Researcher: The target is a lipid/polyisoprenoid-binding YceI-like domain-containing protein from Gammaproteobacteria: MKKLLLILATTSCFASAANWQLNPEQSSLNFVSIKNTTVAETHQFSNLSGSWSDQGLVKIQIPVSSLETNIPIRNQRMLDFVLKAKQYTEITAQAEIKPDTIATLAVSKSMVITLPITVSIAGESTTLMANIRVLKLNASTIQASTESPLILNVDSANLTAGVDKLQQLAQLNDISKVVPVTFSVNFSTEI

The starting design is a 65-residue minibinder: SIRILSINFGEDYVIFKIDGNRIHVYYYDKDGKLYPFVIEAELDLSLSDEELKEVLREKLREKLV

Backbone model:
């Protein structure tokens, strides 16, 4: 029985290429709304989930219900009109990071990867170029964070109608269509 | 002292309770649902009620986006 269990563990696990899971408690995402040219506020999503497969596919899910702007009517209006939360419960992100890309990364060392990230928001997809710092915390844990902010453009992300509605309800004349985004996420694997 | 002002905001109704640099906002949407929150801002309380309402209207616009 110990031999059979050990054989299954060794045949099913190239541990260097194992599947990694996002740790929700050690992960967060922030974005910035800019209005009247100089007024900026930072908002948050939380309870992220995701995986990084042994084929190099990174998938991240962001529950829209985790949106926090610290103003209840703003939370509700962003959910209703921008995120369309009744139809779409999650923002999703995908990227490809082949395991070989970080294979030589030593514990306590980091590197920067420039890669495309495909984001789906309210049923609309867009691709952003990202600079991501990957830090190997230990043998079973990595952290990926924005080295520089992602720049989401409302119009190129096909969010124009929802943001225009939000602006109309707010009676605001000047809102930036540029949304800076930062995140820090932890992935872990079983030994 | 506390100064209380109200505005119509499209179909919505908003009450401001000004207590120094704290502006307590009672936002009533068109369906009568209440959304309370606070704006921190320094206001010129020497302004007339109508002038102060316009300042508050602009601060409200910035907080709704």

Where do they meet?

Modeller: The site includes the target's strand and loop residues from Lys35 to Glu41, a mostly helical stretch from Ile71 to Arg77, and a helix end and loop from Ala170 to Ile175. The binder meets these with its strands, its helix and its terminal residue. Every structure and binding outcome here is computed, and none is measured.

Researcher: The first step is K63L. Lys63, in the binder's helix, forms a salt bridge with the target's Glu41, rests against Ile71 and makes a backbone hydrogen bond to Arg74. What does this mutation do to affinity?

Modeller: It lowers predicted affinity sharply, so the starting design remains the running best. The variant cannot be placed on the target with confidence. Leucine has no charge to pair with the target's Glu41, which probably contributes.

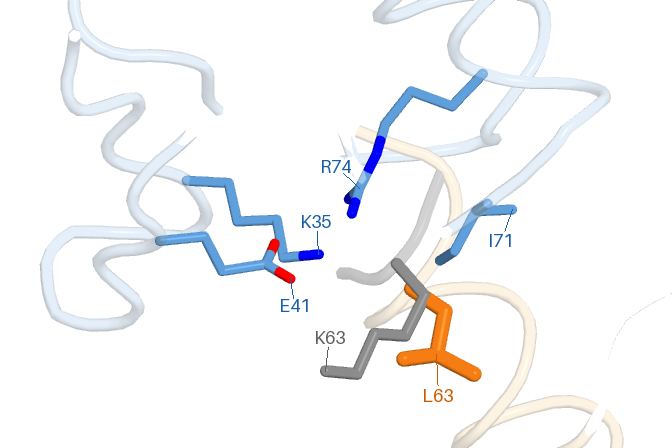
K63L near the target's Glu41, Ile71 and Arg74, with the old side chain gray, the new one orange and target residues blue. The close-ups each come from a single predicted structure, whose polar contacts are dashed; the description keeps to bonds found in a majority of the models.

Researcher: The neighbouring binder residue, Glu62, hydrogen-bonds to the target's Asn36, touches Asn36 and Val39, and has a backbone hydrogen bond to Lys35. Tell me whether E62L leaves binding better or worse than the running best.

Modeller: Better, by prediction, and E62L is carried forward. Leu62 keeps the backbone bond and lies against the target's Lys35 as well as Asn36 and Val39. Nonpolar packing here seems to outweigh the lost side-chain hydrogen bond.

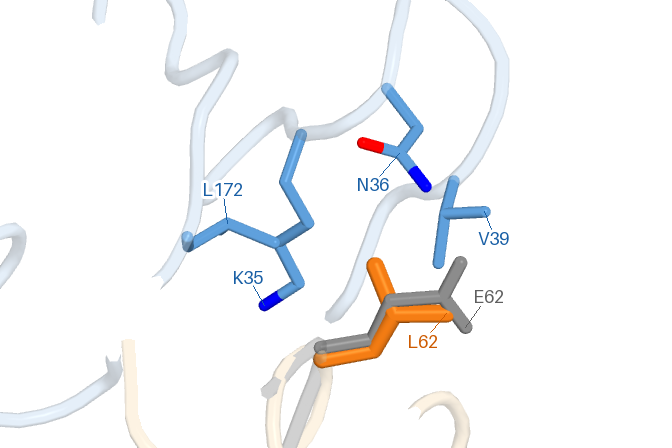
E62L beside the target's Lys35, Asn36 and Val39.

Researcher: In the same helix, Arg61 hydrogen-bonds to the backbone of the target's Gln171 and leans on that residue. Would the R61L variant bind more weakly than the running best, or more strongly?

Modeller: Much more weakly, the prediction says, so Arg61 stays. No reliable bound arrangement emerges. A leucine side chain cannot donate that hydrogen bond, which may help anchor the helix.

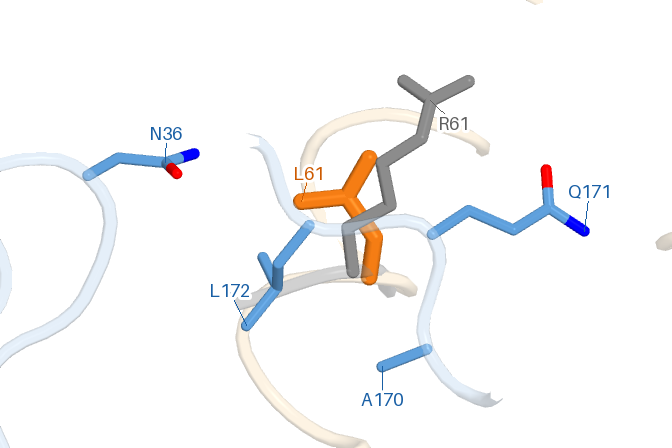
R61L near the target's Ala170, Gln171 and Leu172.

Researcher: Phe37, on the binder's fourth strand, contacts the target's Ile71 and Pro72. For F37R, indicate the direction of any change in binding.

Modeller: Steeply downward in the prediction, and the mutation is dropped. The binder's placement becomes uncertain. Arginine presumably suits this nonpolar patch poorly, because burying a charge without a partner is costly.

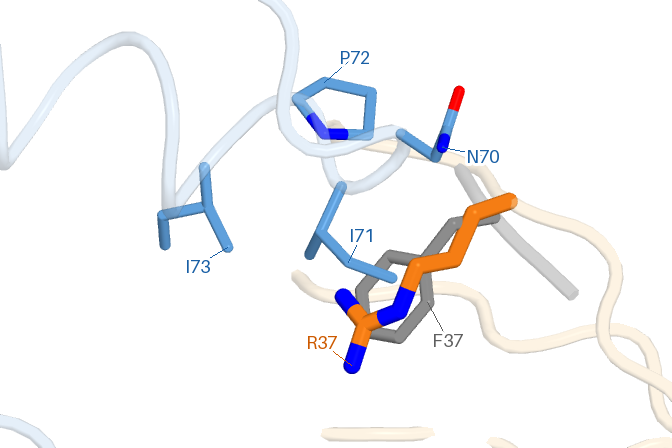
F37R, laid onto the earlier design's pose, near the target's Ile71 and Pro72.

Researcher: In the running best, Tyr27 on the third strand touches the target's Ile73. Would you tag Y27F as better, worse or a tie?

Modeller: Better in predicted binding, so Y27F joins E62L. Phe27 still touches the target's Ile73, and the binder's Tyr35 gains contact with the target's Gln76. The ring seems to be the useful part, and removing its hydroxyl may make it easier to bury.

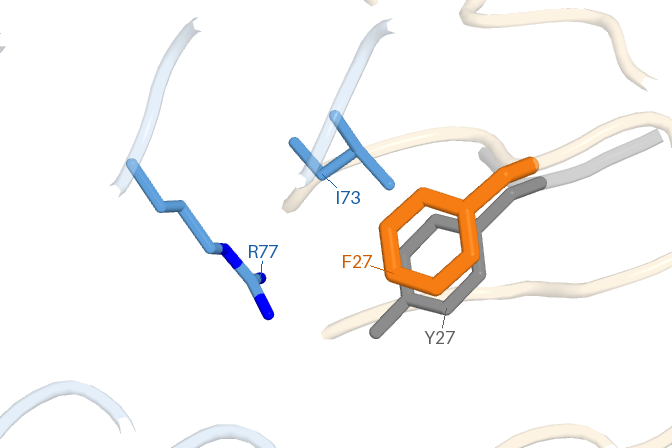
Y27F beside the target's Ile73 and Arg77.

Researcher: F37Y adds a hydroxyl to the binder ring that sits on the target's Ile71 and Pro72. What does that do to affinity?

Modeller: Computed affinity falls a long way, and Phe37 stays. Tyr37 touches the same residues. Elsewhere, the binder's Glu58 loses its hydrogen bond to target Asn36, and the binder's Val65 loses its backbone bond to target Arg74 while gaining contact with Ala170. Accommodating the hydroxyl may shift the whole binder.

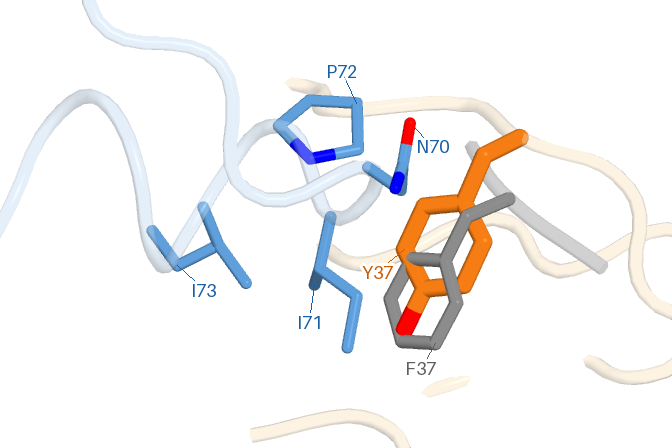
F37Y beside the target's Asn70, Ile71 and Pro72.

Researcher: F37I replaces that ring, against the target's Ile71 and Pro72, with a branched nonpolar side chain. Does it leave binding better or worse?

Modeller: Far worse, as modelled, so it is set aside. Ile37 reaches the target's Ile71 but not Pro72, and the binder's Tyr35 loses target Gln76. Being hydrophobic is apparently insufficient without the ring's reach and flat shape.

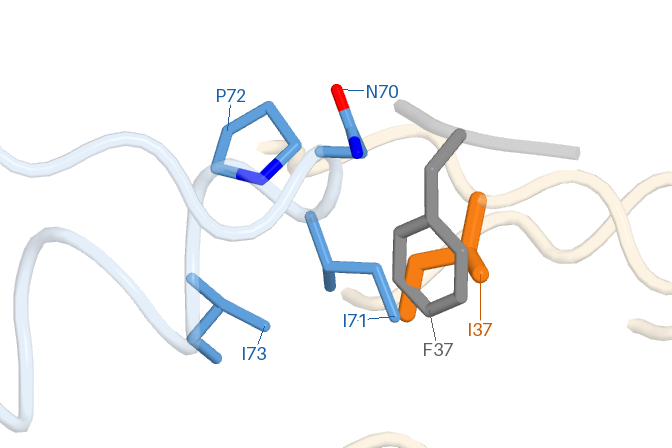
F37I near the target's Ile71, Pro72 and Ile73.

Researcher: Ser6, on the binder's first strand, has no consistent contact with the target. Would the S6A variant bind more weakly or more strongly?

Modeller: Probably neither; predicted binding is roughly equal, and Ser6 is retained. Ala6 makes no lasting contact either, so the target probably has little opportunity to distinguish them.

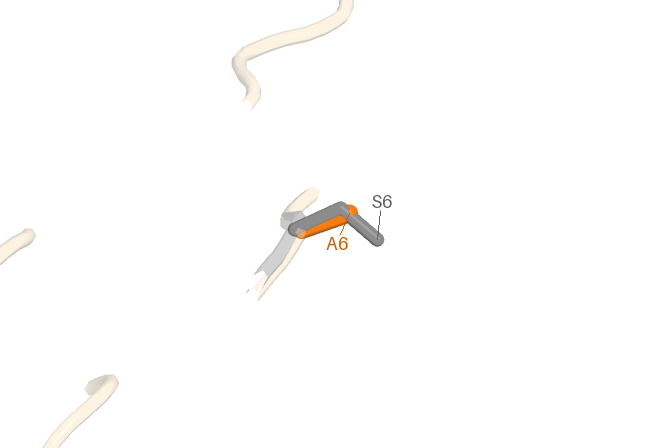
S6A, with no target residue close enough to be drawn.

Researcher: Asp12, on the binder's second strand, forms a salt bridge with the target's Arg77. In which direction, if any, does D12E move binding?

Modeller: Downward: modelled binding deteriorates, and Asp12 stays. Glu12 keeps the salt bridge, but the binder's Tyr35 no longer touches target Gln76. The longer side chain may preserve the charge pair at the expense of the fit nearby.

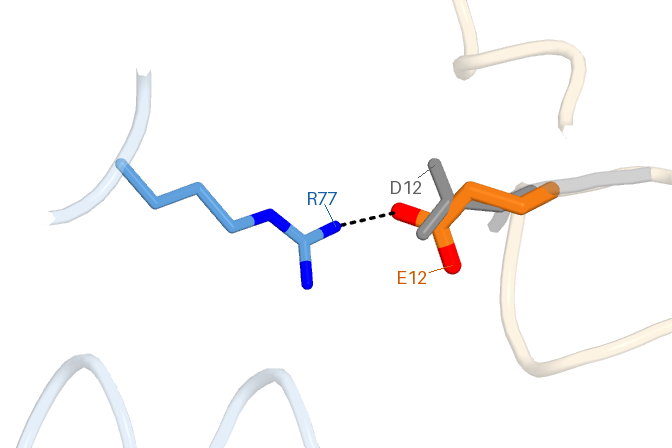
D12E beside the target's Arg77.

Researcher: The binder's terminal loop residue, Val65, touches the target's Leu172 and Ile175 and makes backbone hydrogen bonds to Lys35 and Arg74. Tag V65I as better, worse or a tie.

Modeller: A predicted tie, which leaves the running best unchanged. Ile65 keeps those interactions and also reaches the target's Leu166, Gln167 and Ala170. There appears to be spare room here, though the contacts don't explain why the added packing brings no gain.

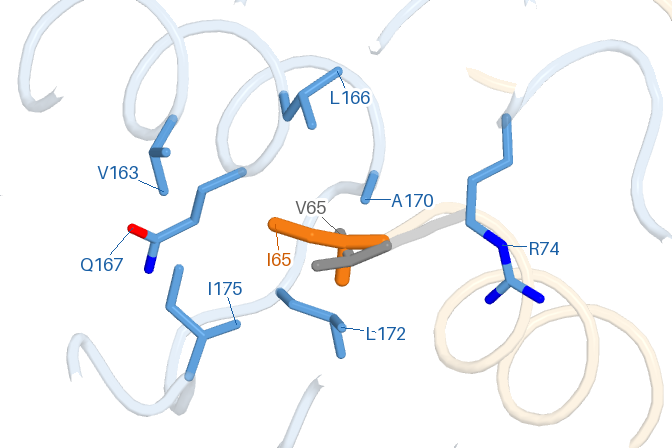
V65I among the target's Leu166, Gln167, Ala170, Leu172 and Ile175.

Researcher: D12L puts leucine in place of the binder aspartate that pairs with the target's Arg77. What happens to affinity?

Modeller: It is predicted to drop greatly, and the mutation is not kept. Leu12 only grazes that arginine. The binder's Glu58 also loses its bond to target Asn36, while its Val65 picks up target Ala170. Since glutamate costs less than leucine, negative charge looks important here, with length mattering too.

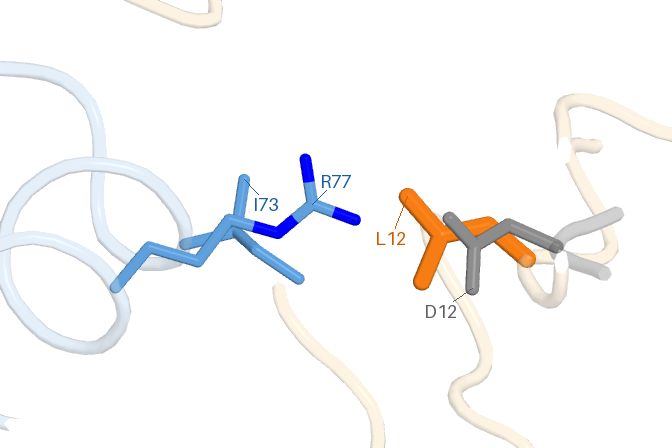
D12L near the target's Ile73 and Arg77.

Researcher: V65F puts an aromatic ring at the binder's end, where valine touches the target's Leu172 and Ile175. Tell me whether binding is better or worse than the running best.

Modeller: Better in the prediction, so V65F is carried forward with E62L and Y27F. Phe65 keeps valine's interactions, adds a backbone hydrogen bond to the target's Ser33, and settles against Ser33, Val163, Leu166 and Gln167. The ring plausibly fills this largely nonpolar pocket more completely than valine or isoleucine, neither of which reaches target Ser33 or Val163.

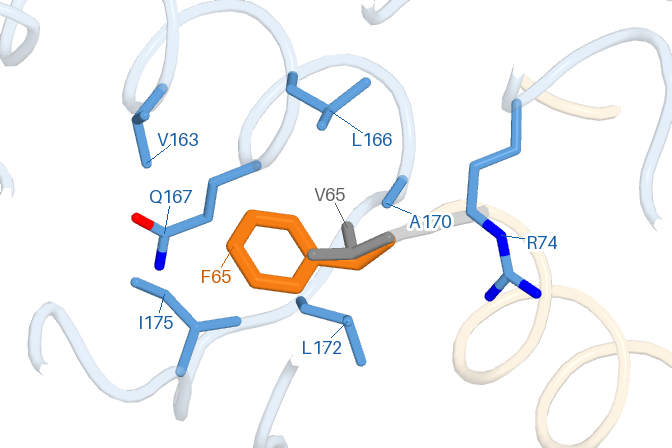
V65F among the target's Val163, Leu166, Gln167, Leu172 and Ile175.

Researcher: With Phe65 in place, the binder's Asp12 still pairs with the target's Arg77. Would D12L on this background bind more weakly or more strongly?

Modeller: Far more weakly is the expectation, so Asp12 remains. This time the variant has no dependable position on the target. The fuller pocket apparently cannot make up for the missing salt bridge.

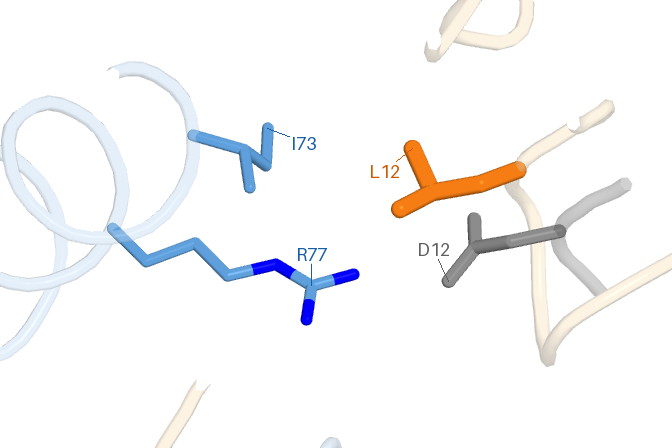
D12L shown with the target's Ile73 and Arg77.

Researcher: On the same background, the binder's Phe37 still covers the target's Ile71 and Pro72. Indicate the direction of any change with F37R.

Modeller: Sharply downward again in computed binding, and it is discarded. No convincing complex emerges, which suggests that the gains elsewhere do not relieve the need for a nonpolar ring here.

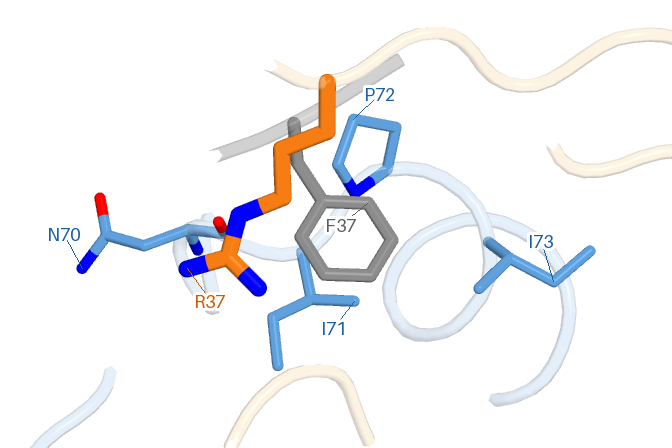
F37R shown with the target's Asn70, Ile71, Pro72 and Ile73.

Researcher: Phe9, on the binder's first strand, lies against the target's Ala170 and Gln171. Is F9V better, worse or a tie?

Modeller: Worse by a wide predicted margin, so Phe9 stays. Val9 merely brushes the target's Leu169 and Gln171. The binder's Phe27 also loses a contact with target Arg77, and its Phe65 loses the backbone bond to target Ser33. Valine is probably too short to span the gap, loosening the fit elsewhere.

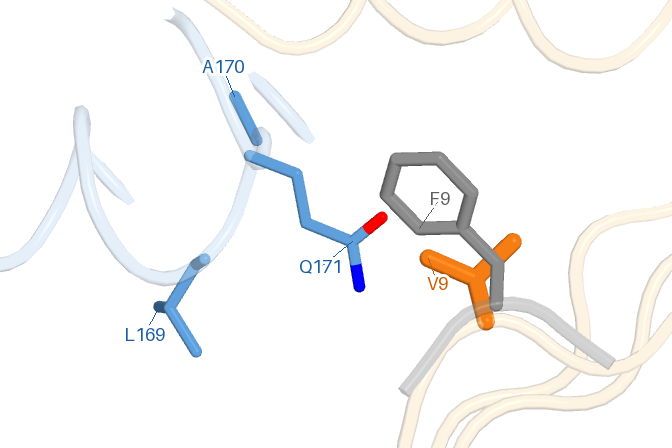
F9V near the target's Leu169, Ala170 and Gln171.

Researcher: F37V puts a small branched side chain where the binder's ring meets the target's Ile71 and Pro72. What does it do to affinity?

Modeller: It lowers modelled affinity severely, and the running best stands. Where the variant would sit is unclear. As with isoleucine, the likely trouble is too little surface to cover the patch.

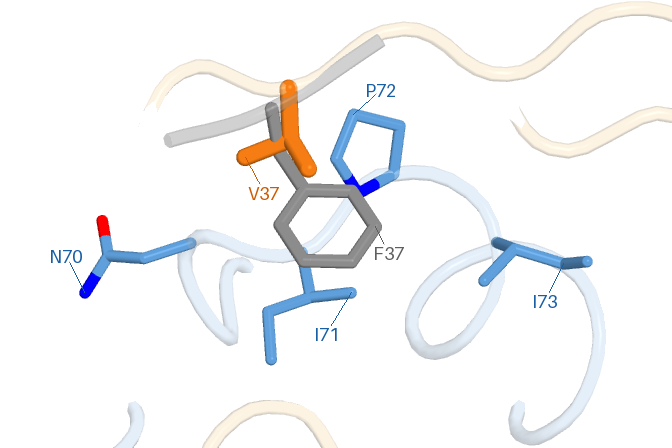
F37V near the target's Ile71 and Pro72.

Researcher: The binder's Arg61 now touches the target's Gln171 and Leu172 and still bonds to the Gln171 backbone. Does R61V leave binding better or worse?

Modeller: Much worse, by prediction, so Arg61 is retained. Val61 touches only the target's Leu172. The binder's Glu58 loses its bond to target Asn36, and its Leu62 loses both packing and backbone bonding to target Lys35. Together with R61L, this suggests that arginine's reach and hydrogen bonding hold the helix in position.

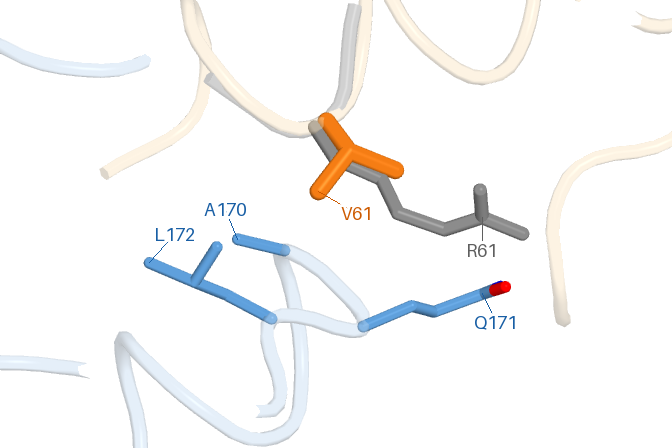
R61V beside the target's Ala170, Gln171 and Leu172.

Researcher: The binder's Leu62 rests on the target's Lys35, Asn36 and Val39, with a backbone bond to Lys35. Would the L62Q variant bind more weakly or more strongly?

Modeller: Much more weakly, as computed, and Leu62 stays. Gln62 keeps only the backbone bond. The binder also loses the hydrogen bond from Glu58 to target Asn36, the salt bridge from Lys63 to target Glu41, and the backbone bond from Phe65 to target Ser33. Leucine outdoes both glutamate and glutamine, so this surface seems to prefer a nonpolar partner.

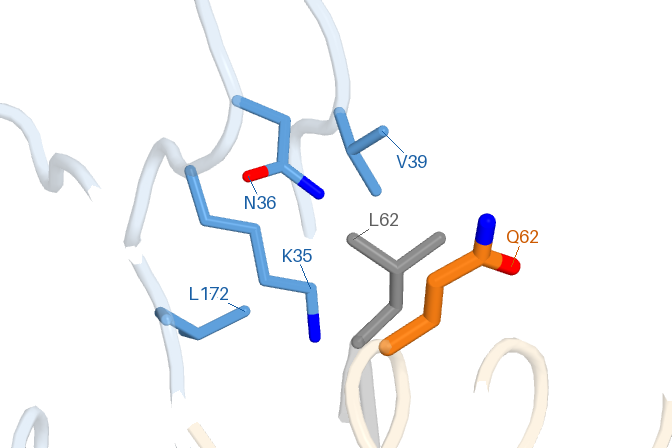
L62Q beside the target's Lys35, Asn36 and Val39.

Researcher: Which design comes out best overall?

Modeller: The one carrying Y27F/E62L/V65F, which has a confidently modelled interface and is predicted to bind far better than the start: SIRILSINFGEDYVIFKIDGNRIHVYFYDKDGKLYPFVIEAELDLSLSDEELKEVLREKLRLKLF

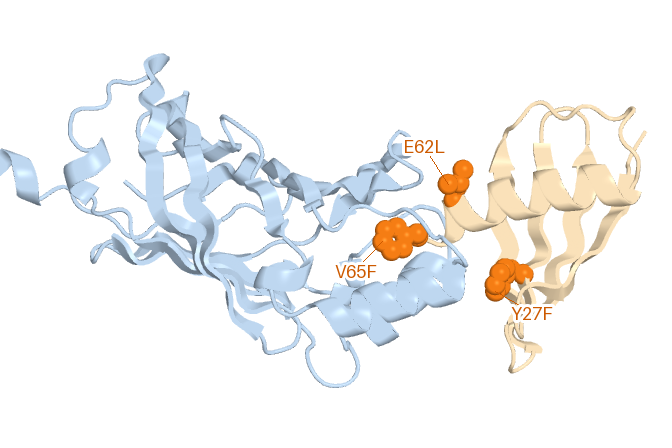
The whole final complex, with the target pale blue, the binder pale orange and the side chains changed by Y27F/E62L/V65F as orange spheres.

Researcher: What does this target want from a binder?

Modeller: The predictions favor well-fitted nonpolar side chains alongside a few specific polar anchors. Phenylalanine is preferred at binder position 37 for the target's Ile71 and Pro72, at 9 for its Ala170 and Gln171, at 27 for its Ile73, and at 65 for the pocket lined by its Val163, Leu166, Leu172 and Ile175. Leucine at binder position 62 suits the target's Lys35, Asn36 and Val39.

The favored anchors are the binder's short, acidic Asp12 opposite target Arg77, its positive Lys63 opposite target Glu41, and its long Arg61 donating a hydrogen bond to the backbone of target Gln171.

The predictions argue against making those anchors hydrophobic, shrinking the binder's Phe9 or making position 62 polar. The binder's Phe37 accepts none of the replacements tried, whether smaller, charged or just carrying an extra hydroxyl. Added contact alone is no promise of higher predicted affinity, as V65I shows: the side chain apparently has to match both the shape and the chemistry of the surface it meets.